Designing an antibody against a hemerythrin family protein

A lone methionine stands out in this helical site, a flexible, greasy side chain on a surface rich in glutamines and charged residues. It belongs to our target, a hemerythrin family protein from Desulfuromonadia. The binder is an antibody Fv.

Target: MALISWSDSLSVKVKQFDDQHKKLVDMVNQLFDAMKAGKGNQVMGDILKSLIQYTQTHFAAEERIMKQYGYPDFEAHKKEHNALVMQVLDLQKQFQEGKAVLTQNVMTFLRDWLSKHIQGDDKKYGVYLNGKGVS

Starting antibody: VH: EVQLVESGGVLVKPGGSLKLSCAASGFTFSNYQMSWVRQTPEKRLEWVATISATGSQTYYTDDVKGRFTVSRDNARNNLFLQMSHLRSEDTGIYYCSREIGISAIDFWGRGTTLTVSS VL: DIQMTQSPTSLSVSVGETVTITCRISENTGGLLAWYQQKEGKSPQLLVYAAGRLADGVPSRFSGSGSGTQYSLKINSLQSEDFGNYYCQHSYGFSLTFGGGTKVEIK

Backbone model:
Amino acid sequence: MALISWSDSLSVKVKQFDDQHKKLVDMVNQLFDAMKAGKGNQVMGDILKSLIQYTQTHFAAEERIMKQYGYPDFEAHKKEHNALVMQVLDLQKQFQEGKAVLTQNVMTFLRDWLSKHIQGDDKKYGVYLNGKGVS
Amino acid sequence: EVQLVESGGVLVKPGGSLKLSCAASGFTFSNYQMSWVRQTPEKRLEWVATISATGSQTYYTDDVKGRFTVSRDNARNNLFLQMSHLRSEDTGIYYCSREIGISAIDFWGRGTTLTVSS
Amino acid sequence: DIQMTQSPTSLSVSVGETVTITCRISENTGGLLAWYQQKEGKSPQLLVYAAGRLADGVPSRFSGSGSGTQYSLKINSLQSEDFGNYYCQHSYGFSLTFGGGTKVEIK
Repeated sequence: MALISWSDSLSVKVKQFDDQHKKLVDMVNQLFDAMKAGKGNQVMGDILKSLIQYTQTHFAAEERIMKQYGYPDFEAHKKEHNALVMQVLDLQKQFQEGKAVLTQNVMTFLRDWLSKHIQGDDKKYGVYLNGKGVS
Repeated sequence: EVQLVESGGVLVKPGGSLKLSCAASGFTFSNYQMSWVRQTPEKRLEWVATISATGSQTYYTDDVKGRFTVSRDNARNNLFLQMSHLRSEDTGIYYCSREIGISAIDFWGRGTTLTVSS
Repeated sequence: DIQMTQSPTSLSVSVGETVTITCRISENTGGLLAWYQQKEGKSPQLLVYAAGRLADGVPSRFSGSGSGTQYSLKINSLQSEDFGNYYCQHSYGFSLTFGGGTKVEIK
């Protein structure tokens, strides 16, 4: 049973970013599956690192296209990207130091963190980009 | 107290081989991605290799691909760098390095000096 | 390939001055930047990571800022123990890249 099931409600109507969002969903689900299977901290740590790295690459891709097409809310969106990255880096550091463990509450935080970004922030740029002929 | 102690650096002729070791203590070694970074005689810092916490993923700067192999023994808290086909450009101080997250090195070892010279 | 430019190459400054060292990255990669200090004969030590996070034990006169392609390290009210070499380091994908360094000398 996946923590996040992809549905059309998560689409931002831009294929590139729907594909990247699906990859992020898959990575969160992989971390959840590892937690439920009782995998060791080093395995879960490696998955979390990959998730954070892909998130950074994904945010950079979003920021590049928003700047390319003059998205009016670019600076606010970039600020939200920075805040989201800092939240997961703090979690990763605590995890490396043995001060946090992956629990259901942490996985709920990651699910909500990703869903809020997609449904709250990214849908806005999707509408704008569609108006510029990007889909 | 976090400690990283490198060993194995010596004078080697071009084309030679050498294995560097790093003994880690004072932290849960298996939770951390580890790297080798070298400092040239000109004081430039150059990333050499990175190995994931499990050891399942390794990454190398292009310059050393096919010549160097990074490995780890999580049971004994050791990091290794096996080097072959050494060149004069490989001369430098080799640091065992602990990464935090994906962005930085929060502890550097004392370094071990490799000289590649005929 | 990602190009990094660290500037200035050297500084000669007095105790009490505020200094800024900059690091430019050729494109926005989504990577993060760290700053290191290396004193003569010693290993590098982390000052700042994730662009603006101060490492444990680093004095508050150090601060980092920036994102995307431009980053800075600021030293407020420089002290005599702050002289040495400073390096920025960028991580992207699985690669680490270091800047060329900045030598800070006390005038």

Every structure here is predicted, and every outcome is computed from those structures, not measured. Numbering runs sequentially along each chain. Antibody residues are marked heavy or light, and the others are the target's. Each design is made from, and compared with, the best so far, called the parent.

Q: What happens if we change heavy serine 52 to asparagine, light arginine 53 to glycine and light tyrosine 92 to valine?

A: This is expected to hurt badly. In the parent, light Arg53 rests against Met86 and forms a salt bridge with Asp90, while heavy Ser52 grazes Asp46 and light Tyr92 grazes Thr57. The variant cannot be placed reliably, so the missing arginine is only a suspect.

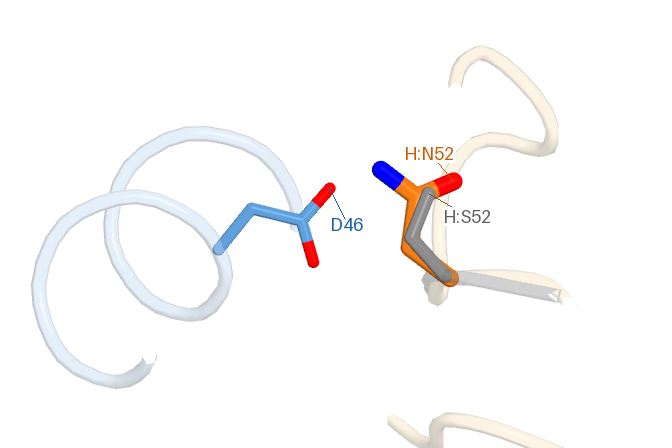
Heavy serine 52 to asparagine, overlaid on the parent's pose, with the old side chain gray, the new one orange and the target's Asp46 blue. Dashes in these pictures mark polar contacts in a single prediction; some don't hold up in repeat predictions, and the text doesn't count them.

Q: How about heavy glycine 101 to leucine with light threonine 29 to phenylalanine?

A: The pair is expected to hurt severely. Heavy Gly101 hydrogen bonds to Gln96 through its backbone, and light Thr29 skims Gln56 and Ala60. Added bulk may crowd these loops, but no dependable pose emerges to show it.

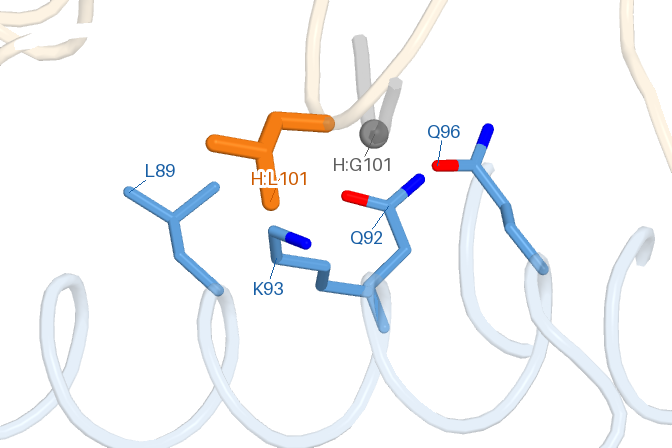
Heavy glycine 101 to leucine, with Leu89, Gln92, Lys93 and Gln96.

Q: And heavy glycine 101 to serine, alone?

A: No real change is expected. The backbone bond to Gln96 gives way to faint contacts with Lys49, Leu89, Gln92 and Gln96. A small side chain seems tolerated, and the parent stays.

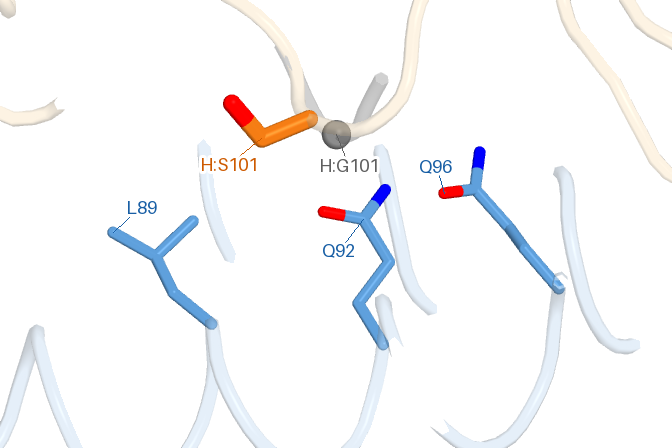
Heavy glycine 101 to serine, with Leu89, Gln92 and Gln96.

Q: What does heavy serine 52 to threonine do?

A: It is expected to hurt. The serine just reaches Asp46, and with threonine the pose becomes uncertain. Both carry a hydroxyl, so perhaps the extra methyl lacks room.

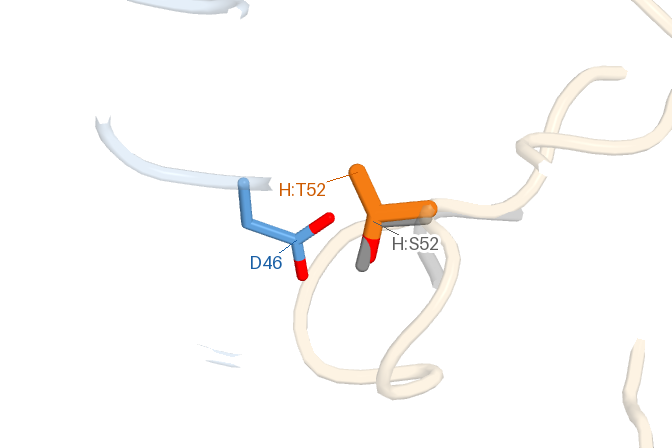
Heavy serine 52 to threonine, beside Asp46.

Q: Suppose we take heavy tyrosine 32 to lysine and light phenylalanine 94 to isoleucine?

A: Together they are expected to hurt greatly. Heavy Tyr32 lies against Gln96 and bonds to its backbone, while light Phe94 leans on Gln53. Flat rings can suit glutamine's flat amide, but without a trustworthy new pose or separate edits, we cannot divide the blame.

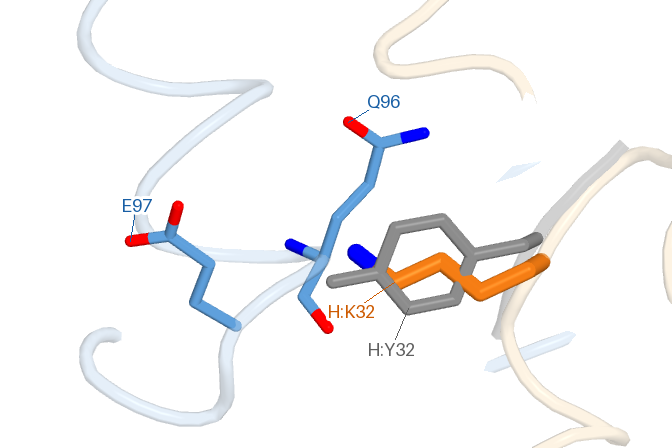
Heavy tyrosine 32 to lysine, overlaid on the parent's pose, with Gln96 and Glu97.

Q: What follows from heavy glutamate 99 to asparagine?

A: This single edit is expected to hurt a great deal. The glutamate only brushes Lys49 and Gln96, yet the variant has no convincing placement. Those contacts do not explain it, though the charge may attract Lys49 or support the loop.

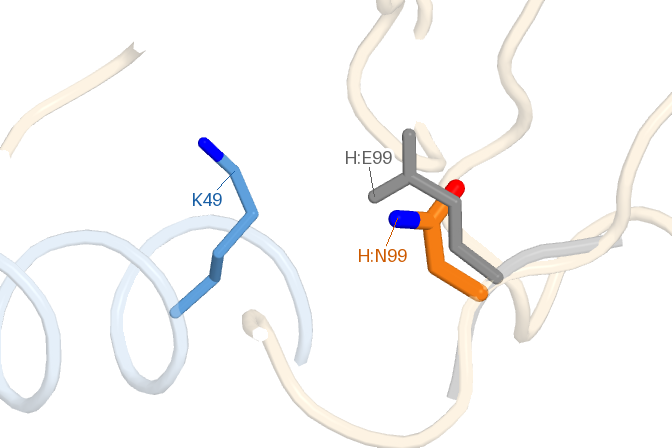
Heavy glutamate 99 to asparagine, with Lys49.

Q: How do heavy glutamine 33 to glutamate and light serine 91 to asparagine fare?

A: They are expected to help, and both enter the parent. Heavy Glu33 keeps the glutamine's contact with Lys49 and adds a salt bridge. Light Asn91 grazes Gln56, where serine had no steady partner. Elsewhere, heavy Ser56 gains a hydrogen bond to Asp46, and heavy Tyr32 loses its bond to Gln96. Charge pairing is a plausible cause, but two edits arrive together.

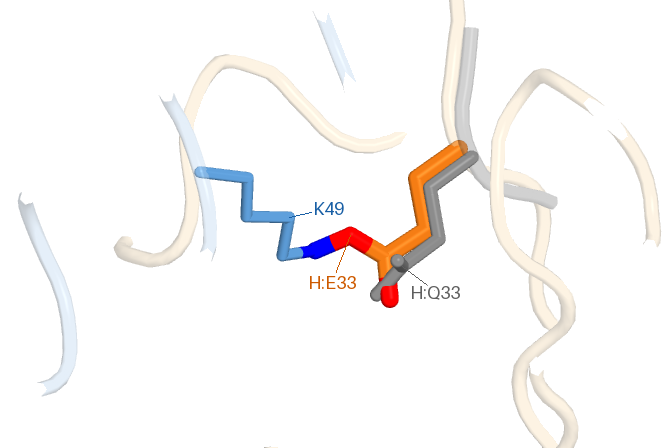
Heavy glutamine 33 to glutamate, beside Lys49.

Q: What of heavy serine 30 to asparagine with light glycine 93 to arginine?

A: The prediction holds level, so neither is kept. Heavy Asn30 still touches Gln42 but lacks the serine's hydrogen bond. Light Arg93, despite its length, only skims Gln53, as glycine does.

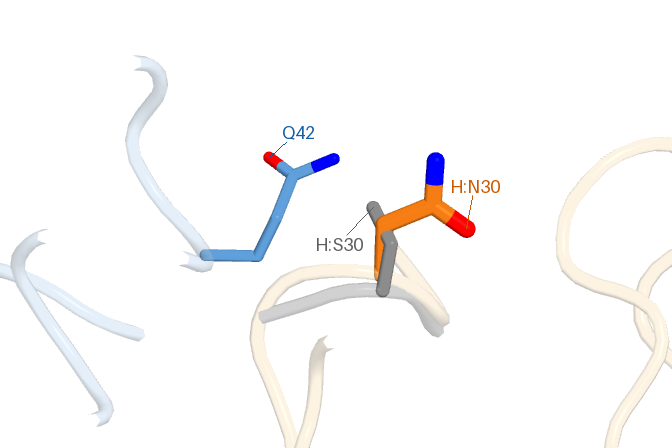
Heavy serine 30 to asparagine, beside Gln42.

Q: Where do heavy tyrosine 32 to phenylalanine, heavy isoleucine 100 to threonine and light serine 95 to proline take us?

A: The trio is expected to hurt sharply. In the parent, heavy Tyr32 presses on Gln96, heavy Ile100 brushes it, and light Ser95 makes no lasting contact. Proline could reshape its loop, but the new pose is too uncertain to interpret.

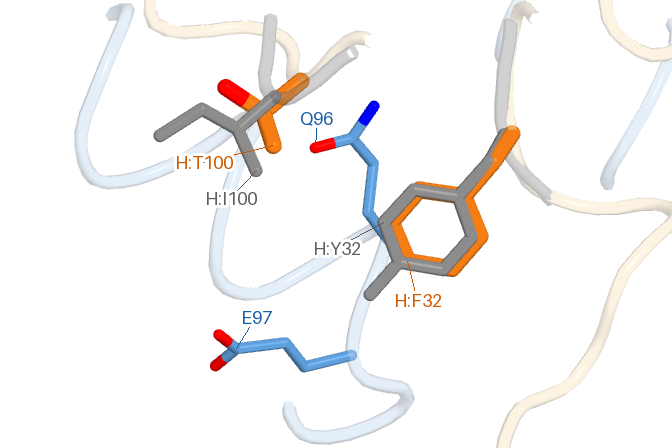
Heavy tyrosine 32 to phenylalanine and heavy isoleucine 100 to threonine, overlaid on the parent's pose, with Gln96 and Glu97.

Q: What if we combine heavy threonine 54 to serine, light glycine 31 to leucine and light glycine 93 to asparagine?

A: This combination is expected to help, and it becomes the parent. Light Gly31 merely grazes Gln56, whereas leucine settles against Asn82 and Met86, plausibly covering the greasy methionine. Heavy Ser54 retains the Gln42 contact and Asp46 hydrogen bond but gives up packing against Val43 and Asp46. Light Asn93 still hardly meets Gln53. No edit earns the credit alone.

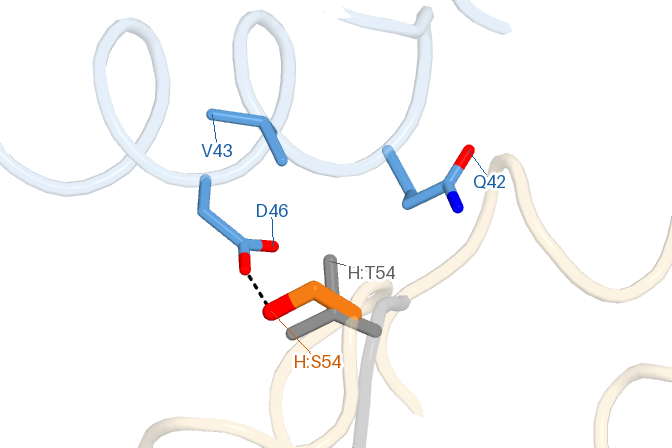
Heavy threonine 54 to serine, with Gln42, Val43 and Asp46.

Q: How about heavy glutamate 33 to glutamine, heavy isoleucine 100 to leucine and light asparagine 93 to glycine?

A: Little difference is expected, and the parent stands. Heavy Gln33 trades the Lys49 salt bridge for a hydrogen bond, heavy Leu100 meets Lys93 as isoleucine does, and light Gly93 loses a faint touch on Gln53. That salt bridge looks dispensable here.

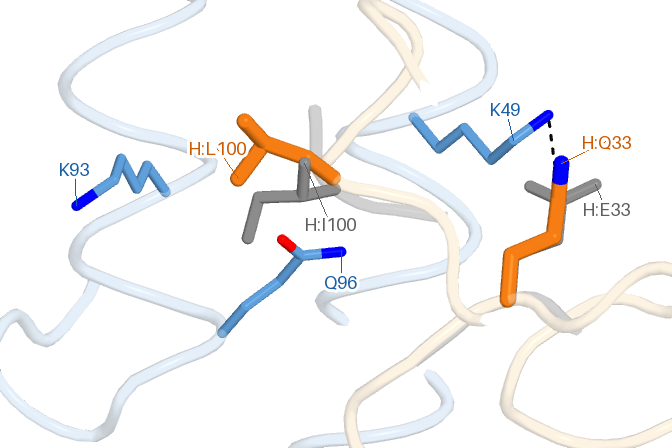
Heavy glutamate 33 to glutamine and heavy isoleucine 100 to leucine, with Lys49, Lys93 and Gln96.

Q: What comes of heavy alanine 53 to glycine?

A: It is expected neither to help nor to hurt, so alanine stays. Contact with Gln42 goes with the methyl, while the backbone hydrogen bond to Asp46, which needs no side chain, survives.

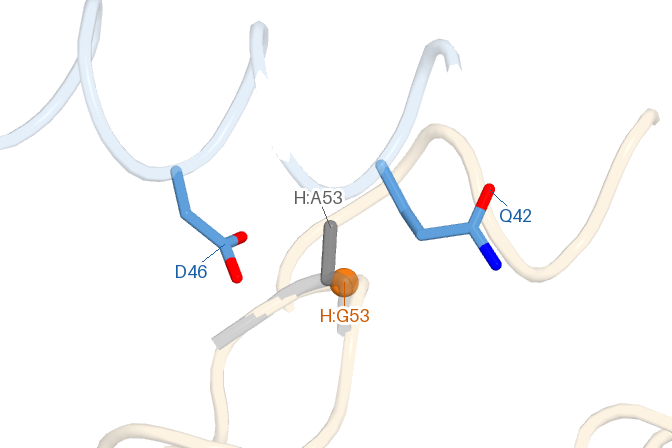
Heavy alanine 53 to glycine, with Gln42 and Asp46.

Q: And light arginine 53 to serine?

A: That is expected to hurt badly. The short, neutral serine loses the Asp90 salt bridge and scarcely reaches Met86, and new backbone bonds to Gln56 elsewhere do not compensate. Arginine apparently serves twice, with its hydrocarbon stem and its charged tip, which also fits the earlier glycine variant.

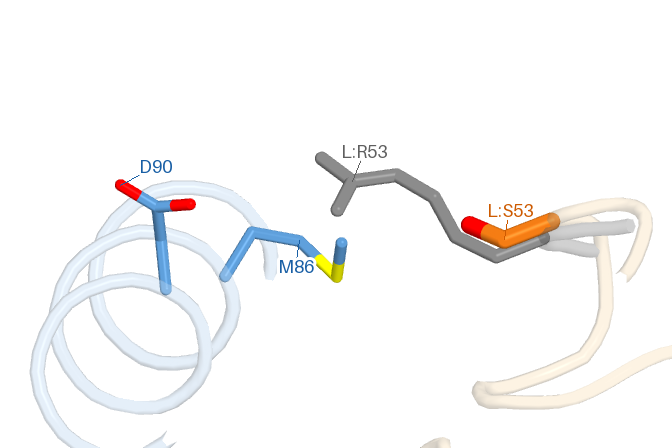
Light arginine 53 to serine, with Met86 and Asp90.

Q: What happens when we return light asparagine 91 to serine?

A: The expected effect is neutral, and asparagine remains. Its hydrogen bond to Gln53 fades to a glancing contact. Each edit of the pair that introduced it has now been undone separately without clear cost, so the source of that gain stays unresolved.

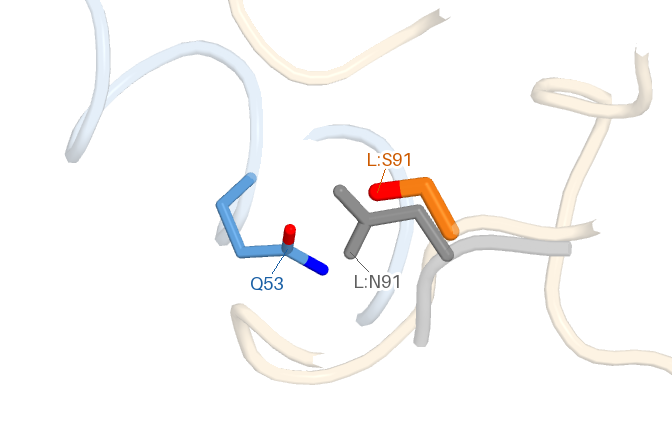
Light asparagine 91 to serine, beside Gln53.

Q: What does light glycine 30 to leucine do?

A: Leucine is expected to help, and it is carried forward. Glycine only skims Gln56 and Ala60, but leucine nestles against Phe59, Ala60 and Val85. Burying that nonpolar patch is the likely reason, although light Thr29 and light Asn91 also gain hydrogen bonds to Gln56.

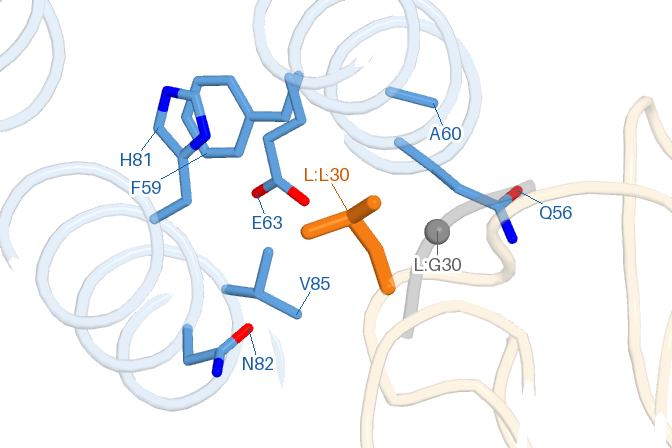
Light glycine 30 to leucine, with target residues including Gln56, Phe59, Ala60 and Val85.

Q: Suppose we change heavy serine 54 to glutamate and heavy isoleucine 100 to glycine?

A: These edits are expected to hurt. Heavy Glu54 still touches Gln42 and bonds to Asp46 through its backbone, but now two negative charges sit close. Heavy Gly100 gives up the isoleucine's contact with Lys93. Repulsion, lost packing or both may be responsible.

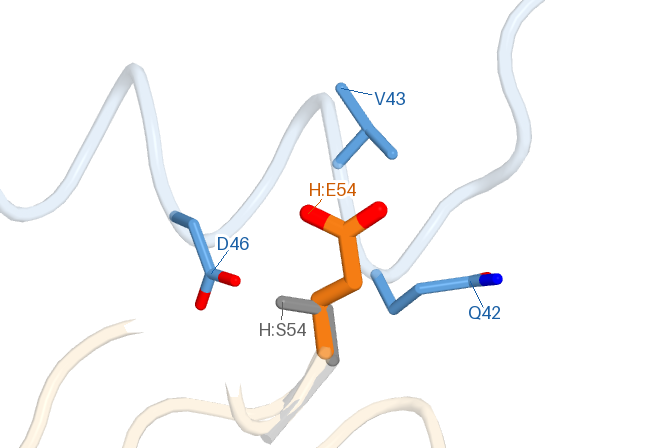
Heavy serine 54 to glutamate, with Gln42, Val43 and Asp46.

The best design overall is the one that adds light Leu30. It also carries heavy Glu33, heavy Ser54, light Leu31, light Asn91 and light Asn93. It is predicted to be far better than the start, with moderate confidence in its interface.

Final antibody: VH: EVQLVESGGVLVKPGGSLKLSCAASGFTFSNYEMSWVRQTPEKRLEWVATISASGSQTYYTDDVKGRFTVSRDNARNNLFLQMSHLRSEDTGIYYCSREIGISAIDFWGRGTTLTVSS VL: DIQMTQSPTSLSVSVGETVTITCRISENTLLLLAWYQQKEGKSPQLLVYAAGRLADGVPSRFSGSGSGTQYSLKINSLQSEDFGNYYCQHNYNFSLTFGGGTKVEIK

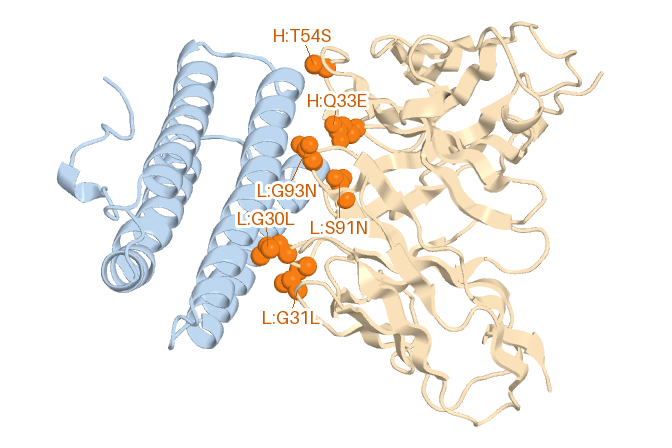
The final complex, with the target pale blue, the antibody pale orange and side chains that differ from the start as orange spheres.

What, then, does this target want? The predictions most clearly favor arginine at light 53, spanning Met86 and Asp90, leucine at light 30 on the Phe59, Ala60 and Val85 patch, and glutamate at heavy 99, for less evident reasons. On the weaker evidence of combined edits, they favor leucine at light 31 against Met86, tyrosine at heavy 32 against Gln96, phenylalanine at light 94 against Gln53, and an aliphatic side chain at heavy 100 against Lys93. Lys49 accepts either glutamate or glutamine at heavy 33.

Around Asp46, the predictions prefer small hydrogen bond donors, the serines at heavy 52, 54 and 56. They argue against enlarging heavy 52, shortening light Arg53 and, more tentatively, placing a negative charge beside Asp46.